Biochemist: The target is an acylphosphatase from Endopterygota: MGTEDPNTLSSVEFEVYGQVQGCYFTKYCKELAEQLNIGGWVKNTKKGTIVGKIQGTKVSMDHMVDWLSTTGSPGCKIEKCDLTNWEYLVRPDYRDFSIRF

The starting nanobody, numbered sequentially along its chain, is: QVQLVETGGGLVQPGGSLRLSCTASGFTISDANMNWVRQAPGKGLEWLSGIQYILGWEYYADSVKGRFTISRDNAKNTLYLQMNSLQPDDTAVYFCARSSFGSLRRNYEYWGQGTQVTVSS

Computed backbone of the complex, before any changes:
Amino acid sequence: MGTEDPNTLSSVEFEVYGQVQGCYFTKYCKELAEQLNIGGWVKNTKKGTIVGKIQGTKVSMDHMVDWLSTTGSPGCKIEKCDLTNWEYLVRPDYRDFSIRF
Amino acid sequence: QVQLVETGGGLVQPGGSLRLSCTASGFTISDANMNWVRQAPGKGLEWLSGIQYILGWEYYADSVKGRFTISRDNAKNTLYLQMNSLQPDDTAVYFCARSSFGSLRRNYEYWGQGTQVTVSS
């Protein structure tokens, strides 16, 4: 994501591994995404990870990816965060950010 | 230029309390992820607590959860650490630190000089 245009939209899918369920991760994720004007979704998986998709401008995406990869919700322990399917967007696919079940 | 200055350390008896202060200059404290870390004699750095600048979420290491409380006073550009139920193994030099960009508990760009806390009877 090395463009100089701060309004360039990008999209990425993520999967967060670790002690990440049972600490309100999806709720904190939604709150941060809303503050950063990031669209997409997040959910818990049956195998104990958190997955989702985020879309936004470079600064917002950098903040969100850093949070997902290193910090997470209070009380969680992140082991790794896989990022896949990076792409640039002409227009956003989501109007808001939602928790899926 | 960014500066962080810790104060409030001292000698305290086991079970006692102290409040540490960290006054920032050269930046607005509410624009950055801020942390408290400590270094006990002969040991490495131990992250204790942090506050996320966007939503003010507070984070604590397991070793201090329930005993320490991080806070900030944005009008005074000051970060605090309220430390209760202090034990001898809390003896250390305590630092406040600013994380770069969106990081928390890592990538410390700026540090204060530290303030000594000694817990001894």
């Amino acid at each position: 994501m090395g463009t100089e245009d701060p309004n360039t939209l990008s999209s990425v899918e993520f999967e967060v591994y670790g002690q990440v369920q049972g600490c309100y991760f999806t709720k904190y994720c939604k709150e941060l995404a809303e503050q950063l004007n990031i669209g997409g979704w997040v959910k818990n998986t049956k195998k104990g990870t958190i997955v989702g998709k985020i879309q936004g401008t470079k600064v917002s995406m950098d903040h969100m990816v850093d949070w997902l990869s290193t910090t997470g919700s209070p009380g969680c322990k992140i082991e790794k965060c896989d990022l896949t399917n990076w792409e640039y967007l002409v227009r956003p696919d989501y109007r808001d950010f939602s928790i899926r079940f | 230029q960014v500066q962080l200055v810790e104060t409030g350390g001292g000698l305290v008896q086991p079970g006692g309390s102290l409040r540490l202060s960290c006054t920032a200059s050269g930046f607005t404290i509410s624009d950055a992820n801020m942390n408290w870390v400590r270094q006990a004699p002969g040991k490495g750095l131990e992250w204790l607590s942090g506050i996320q600048y966007i939503l003010g979420w507070e984070y604590y290491a397991d070793s201090v959860k329930g005993r320490f409380t991080i806070s900030r006073d944005n009008a005074k550009n000051t970060l605090y650490l309220q430390m209760n139920s202090l034990q001898p193994d809390d003896t250390a030099v305590y630092f406040c630190a600013r994380s770069s960009f969106g990081s928390l508990r890592r990538n410390y760009e700026y540090w204060g000089q530290g303030t000594q806390v000694t817990v001894s009877s």

All structures and effects on binding here are computed, not measured.

Suppose I claim that the binder's Phe101Arg mutant binds better than the starting design. Do you agree?

Structural biologist: I agree; it is predicted to bind far better and becomes the baseline. In CDR3, Phe101 rests against the target's Asp62 and His63, whereas arginine forms salt bridges with target Asp62 and Asp66. The backbones of binder Gly102 and Leu104 also gain hydrogen bonds to target Asp66 and Thr71, respectively. This acidic patch seems a poor home for a bulky hydrophobic ring.

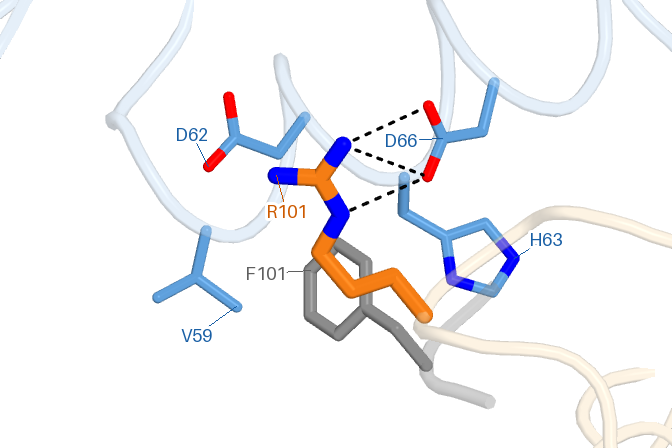
Phe101Arg, with the old side chain gray, the new one orange, and target Val59, Asp62, His63 and Asp66 blue. These views use one predicted model apiece and draw its polar contacts as dashes; the text counts only contacts that most of the models share.

Biochemist: After Arg101Gly, how well does the nanobody bind?

Structural biologist: Better than before, by prediction, so glycine is carried forward. The salt bridges disappear, and Gly101 only grazes target His63 and Asp66. The contacts don't explain the gain, though the loop may benefit more from flexibility or reduced bulk here than from charge.

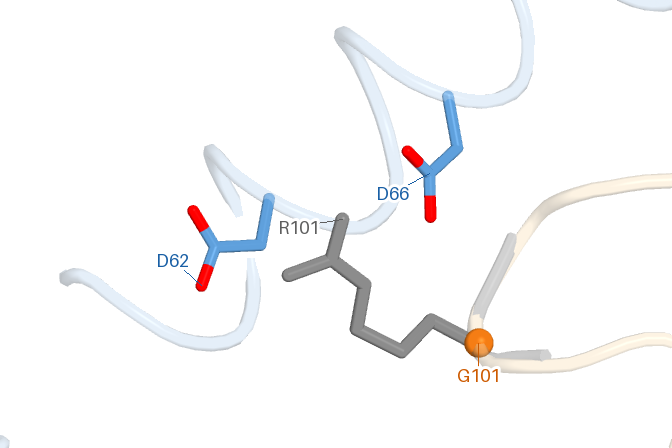
Arg101Gly beside target Asp62 and Asp66.

Biochemist: In which direction do Glu58Ser and Tyr59Pro together push binding?

Structural biologist: Sharply downward in the prediction, so the baseline stays. In CDR2, Glu58 only brushes target Pro74, but Tyr59 lies against target Thr71, Ser73 and Pro74 and hydrogen-bonds to Trp67 and the Gly72 backbone. The mutant cannot be placed reliably. Losing the tyrosine is the likelier cause, although the pair doesn't isolate it.

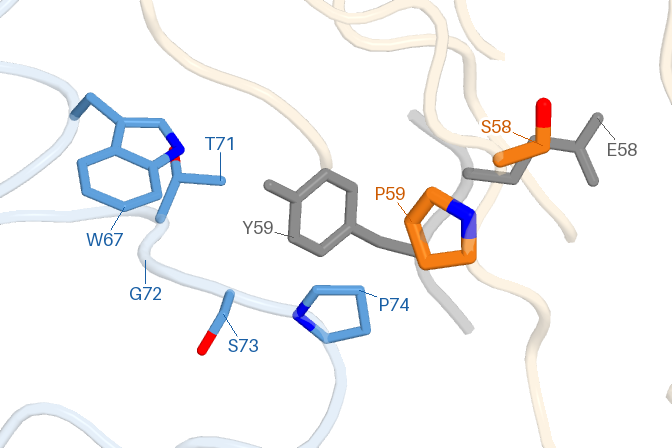
Tyr59Pro and Glu58Ser with target Trp67, Thr71, Gly72, Ser73 and Pro74.

Biochemist: Could Tyr59Met alone boost affinity?

Structural biologist: No, predicted affinity falls steeply, and we keep tyrosine. No dependable bound arrangement emerges. Methionine is hydrophobic, but it has neither a flat ring to lay against the target's Ser73 and Pro74 nor a hydroxyl for hydrogen bonding, which may account for the loss.

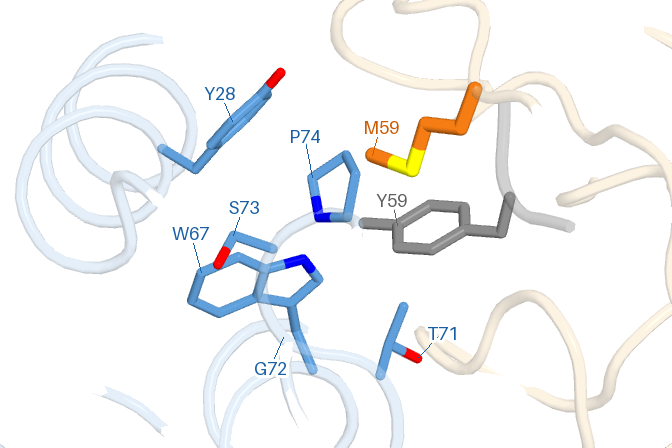
Tyr59Met among target Tyr28, Trp67 and Thr71 through Pro74.

Biochemist: Is binding worse or better with Leu55Asn?

Structural biologist: Much worse, as modelled, so leucine stays. This CDR2 residue sits against Glu31 and Leu32 on a target helix, and with asparagine the binder's placement becomes uncertain. A polar amide is presumably a poor replacement where leucine covers the hydrocarbon parts of those side chains.

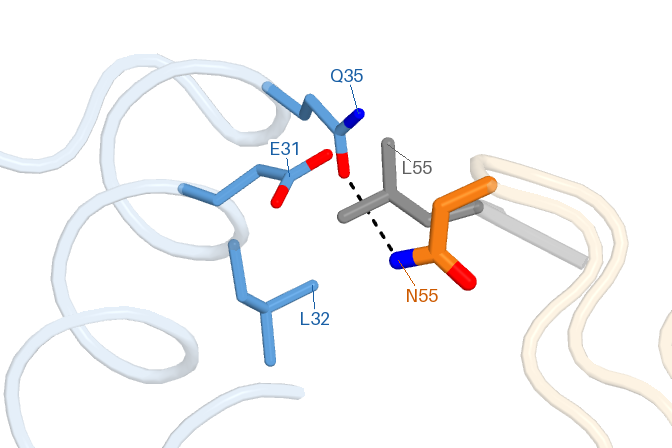
Leu55Asn near target Glu31, Leu32 and Gln35.

Biochemist: Say I claim that Ile54Met improves on the baseline. Agree or disagree?

Structural biologist: Disagree; it is predicted to bind far worse and is dropped. Ile54, in CDR2, nestles among the target's helical residues Leu32, Gln35, Leu36 and His63. The mutant gives no trustworthy complex to inspect. Since both side chains are hydrophobic, I suspect methionine's longer, more flexible shape.

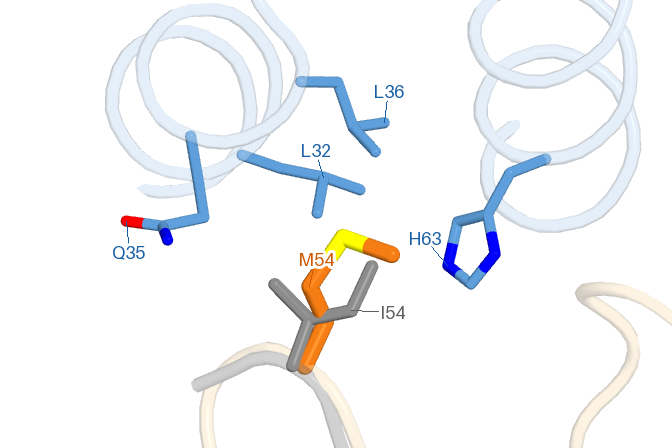
Ile54Met laid onto the earlier design's pose, with target Leu32, Gln35, Leu36 and His63.

Biochemist: How well does it bind after Tyr59Phe with Arg106Leu?

Structural biologist: Far less well, the prediction says, and neither is kept. Phenylalanine retains the ring at binder position 59 but lacks the hydrogen-bonding hydroxyl. Leucine removes the charge from CDR3's position 106, where arginine leans on target Thr70. The new contacts are unresolved, and either substitution could be responsible.

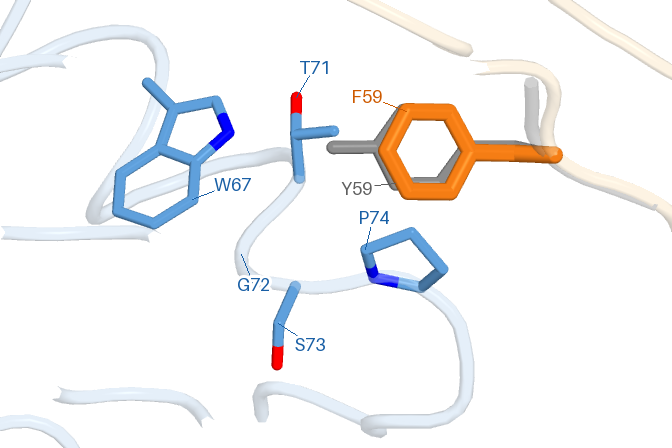
Tyr59Phe laid onto the earlier design's pose, with target Trp67 and Thr71 through Pro74.

Biochemist: Which way does Gly102Met move binding?

Structural biologist: Predicted binding goes down, so the baseline holds. Gly102 in CDR3 hydrogen-bonds through its backbone to target Asp66. Methionine gives up that bond and touches target Val59 and His63, while binder Arg106 gains a salt bridge to Asp66. Those additions apparently don't compensate, perhaps because glycine lets the backbone approach the helix closely.

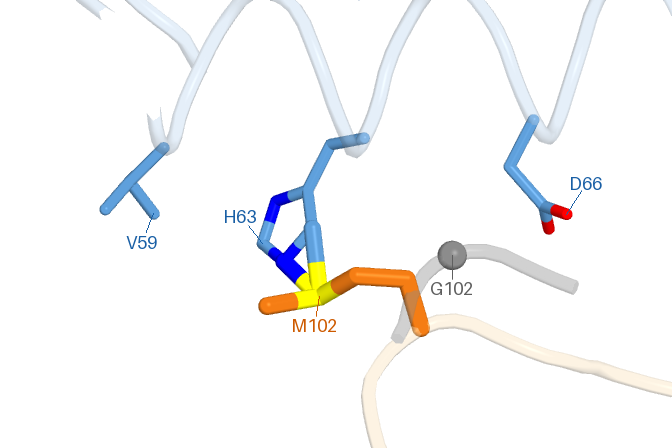
Gly102Met beside target Val59, His63 and Asp66.

Biochemist: Could Ser103Arg strengthen binding?

Structural biologist: No, it is expected to weaken it greatly, and serine remains. In the baseline's CDR3, Ser103 only skims target Asp66, Thr70 and Thr71. Arginine presses against Asp66 and Thr70 and forms a salt bridge with the aspartate. That looks favorable, so the contacts leave the loss unexplained.

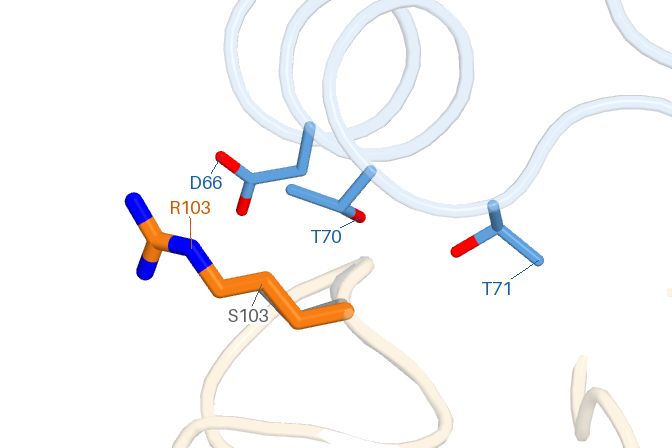
Ser103Arg with target Asp66, Thr70 and Thr71.

Biochemist: Is binding worse or better with Ile54Leu plus Ser100Arg?

Structural biologist: Better, as computed, and the pair enters the baseline. Where isoleucine meets target Leu32, Gln35, Leu36 and His63, leucine settles against just Leu36, and the neighboring binder Tyr53 gains a hydrogen bond to His63. In CDR3, Arg100 hardly reaches target Asp66, like the serine before it. Leucine may make room for Tyr53, or arginine's charge may suit the acidic surface, but neither can be credited alone.

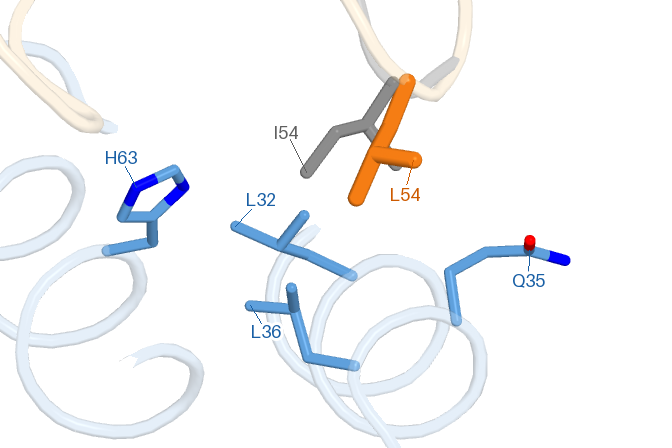
Ile54Leu among target Leu32, Gln35, Leu36 and His63.

Biochemist: My claim is that Glu58Leu with Arg106Thr beats this baseline. Do you agree?

Structural biologist: I agree; predicted binding improves, and both are carried forward. Binder position 58 still only brushes target Pro74, and Thr106 rests on target Thr70 as arginine does. Such similar contacts don't reveal the reason or which substitution matters, though neither original charge appears essential.

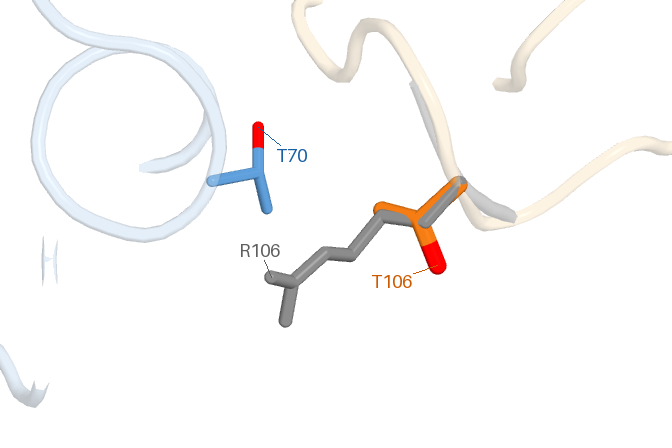
Arg106Thr next to target Thr70.

Biochemist: After Ser103Lys, how well does it bind?

Structural biologist: Less well than before, by prediction, so we retain serine. Lysine replaces serine's glancing contacts with packing against target Asp66 and Thr70 and a salt bridge to Asp66. Meanwhile, binder Leu104 loses its backbone hydrogen bond to target Thr71. Taken with the arginine mutant, this suggests that a long, positive side chain fits poorly here even when it finds a partner.

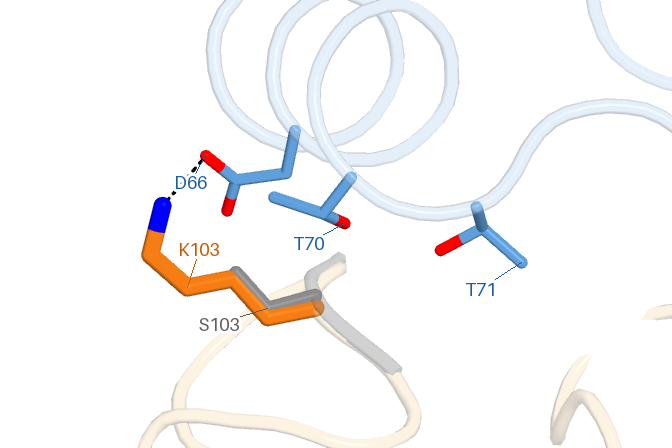
Ser103Lys with target Asp66, Thr70 and Thr71.

Biochemist: In which direction do Trp57Tyr and Gly102Gln push binding?

Structural biologist: Steeply downward, as modelled, and both are set aside. Trp57 in CDR2 spans target Tyr28, Glu31, Leu32 and Trp67, a surface that tyrosine's smaller ring may cover poorly. Glutamine could also disturb the bond from the binder's Gly102 backbone to target Asp66. The mutant has no convincing docked structure, and the effects can't be separated.

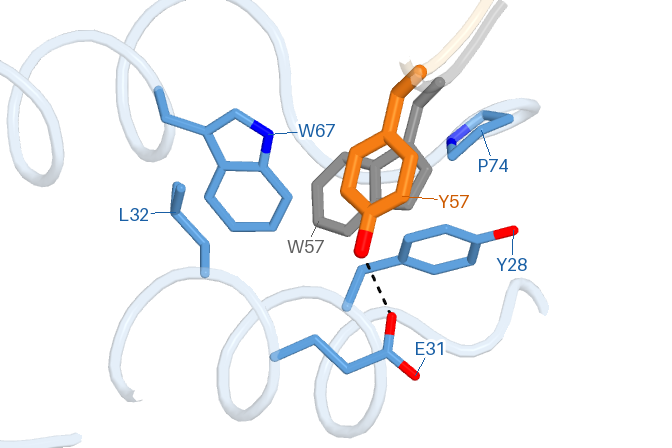
Trp57Tyr among target Tyr28, Glu31, Leu32, Trp67 and Pro74.

Biochemist: Could Leu55Val with Tyr59Trp raise affinity?

Structural biologist: No, computed affinity drops a long way, leaving the baseline unchanged. How this mutant would sit is unclear. Valine may be too short to match leucine's contacts with target Glu31, Leu32 and Gln35. Tryptophan is bulkier than tyrosine and probably can't reproduce its hydrogen bonds to target Trp67 and Gly72. Either or both could matter.

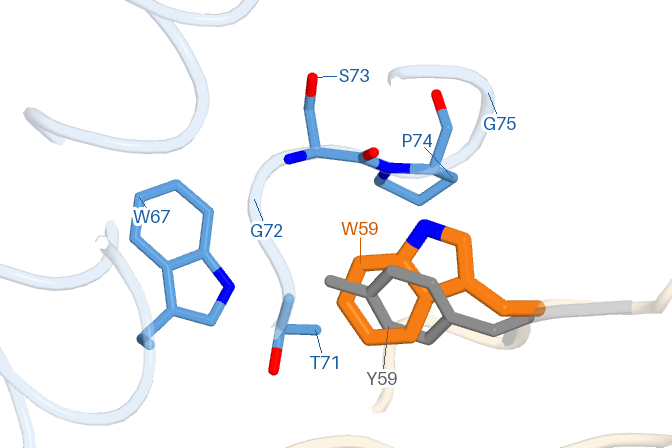
Tyr59Trp laid onto the earlier design's pose, with target Trp67 and Thr71 through Gly75.

Biochemist: Is binding worse or better with Tyr59His?

Structural biologist: Far worse in the prediction, so tyrosine stays. Histidine still lies against target Thr71, Ser73 and Pro74, but the hydrogen bonds to Trp67 and the Gly72 backbone vanish. Binder Tyr53 also loses its bond to target His63, which binder Leu54 now touches. A ring alone seems insufficient; the reach of tyrosine's hydroxyl probably matters too.

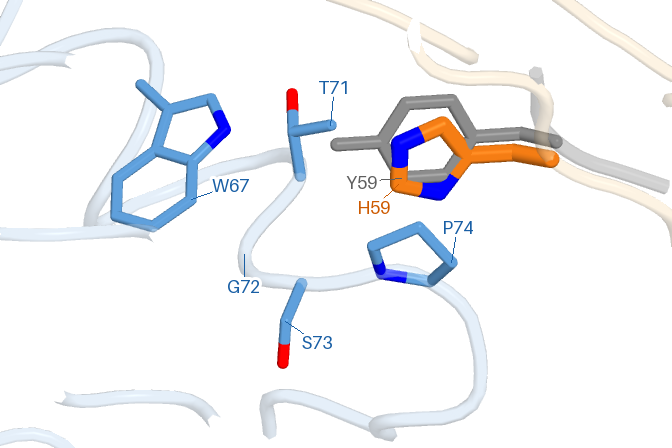
Tyr59His with target Trp67, Thr71, Gly72, Ser73 and Pro74.

Biochemist: Suppose I say that Tyr53Thr with Gly101Ala binds better than the baseline. Agree or disagree?

Structural biologist: Disagree; it is predicted to bind much worse, and neither is adopted. Tyr53 in CDR2 both rests on and hydrogen-bonds to target His63, whereas threonine makes no consistent target contact. Binder Leu54 picks up contact with His63. Ala101, like glycine, scarcely meets target His63 and Asp66, but binder Gly102 loses its backbone bond to Asp66. Both loops are affected, so I can't blame one substitution.

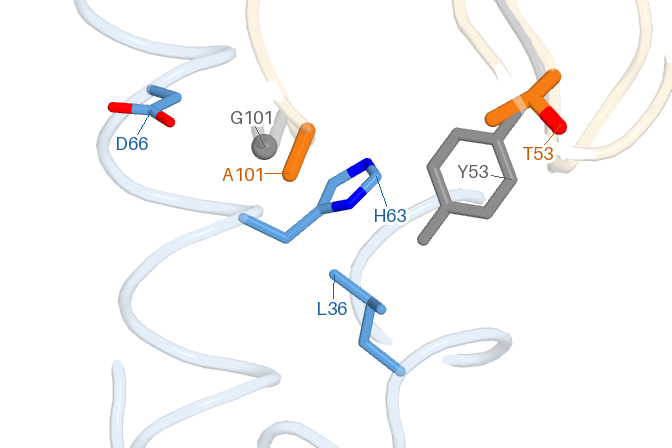
Tyr53Thr and Gly101Ala near target Leu36, His63 and Asp66.

Biochemist: How well does the nanobody bind after Gly102Trp?

Structural biologist: Less well, as computed, so glycine is retained. Tryptophan covers target Val59, Asp62 and His63 and hydrogen-bonds to His63, but glycine's backbone bond to target Asp66 goes. So do the hydrogen bonds from binder Tyr53 to target His63 and from binder Leu104 to target Thr71, along with binder Thr106's contact with target Thr70. As with methionine, added bulk seems to trade away a better arrangement.

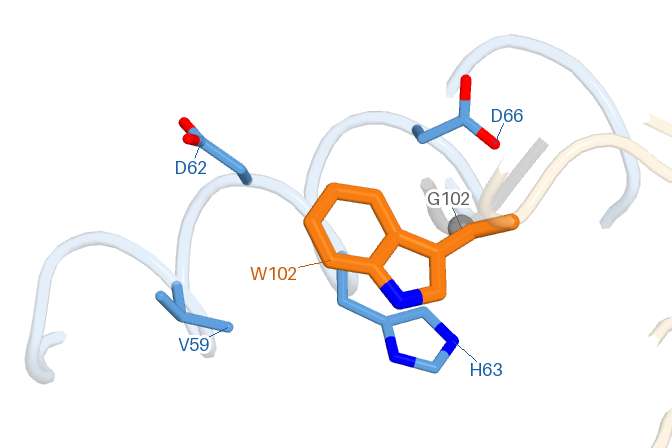
Gly102Trp beside target Val59, Asp62, His63 and Asp66.

Biochemist: Which design comes out best overall?

Structural biologist: The one carrying Ile54Leu, Glu58Leu, Ser100Arg, Phe101Gly and Arg106Thr. It is predicted to bind far better than the start, with a confidently modelled interface.

Its sequence is: QVQLVETGGGLVQPGGSLRLSCTASGFTISDANMNWVRQAPGKGLEWLSGIQYLLGWLYYADSVKGRFTISRDNAKNTLYLQMNSLQPDDTAVYFCARSRGGSLRTNYEYWGQGTQVTVSS

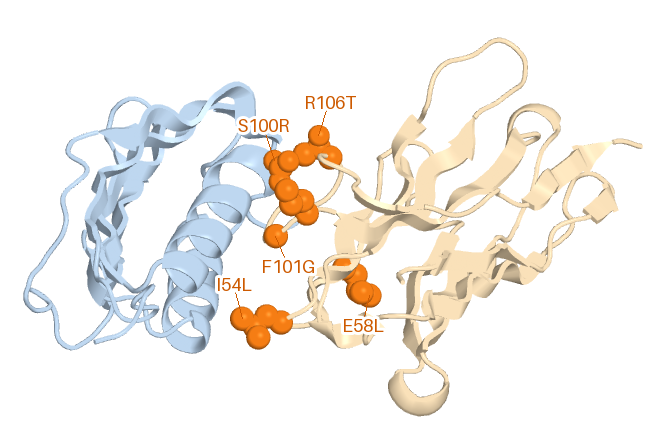
The whole final complex, with the target pale blue, the binder pale orange and side chains that differ from the start as orange spheres.

Biochemist: What does this target want from a binder?

Structural biologist: The predictions favor a CDR2 with closely fitted aromatic and hydrophobic side chains. Tyr59 is the clearest case, with its ring against target Thr71, Ser73 and Pro74 and hydrogen bonds to Trp67 and Gly72. Binder Leu54, Leu55 and Trp57 cover the target's helical surface from Tyr28 to Leu36, while binder Tyr53 engages target His63, although Tyr53 and Trp57 are only varied in pairs of substitutions. The binder's framework Asp62 adds a salt bridge to target Lys77, whose importance is untested.

In CDR3, the predictions favor small residues: glycine at 101 and 102 and serine at 103. With these, the Gly102 and Leu104 backbones bond to target Asp66 and Thr71, and binder Thr106 rests on target Thr70. In the binder, they disfavor replacing Tyr59, or placing methionine at 54, asparagine at 55, phenylalanine at 101 or bulk at 102. They also argue against long, positive side chains at 103, even when these form a salt bridge with the target.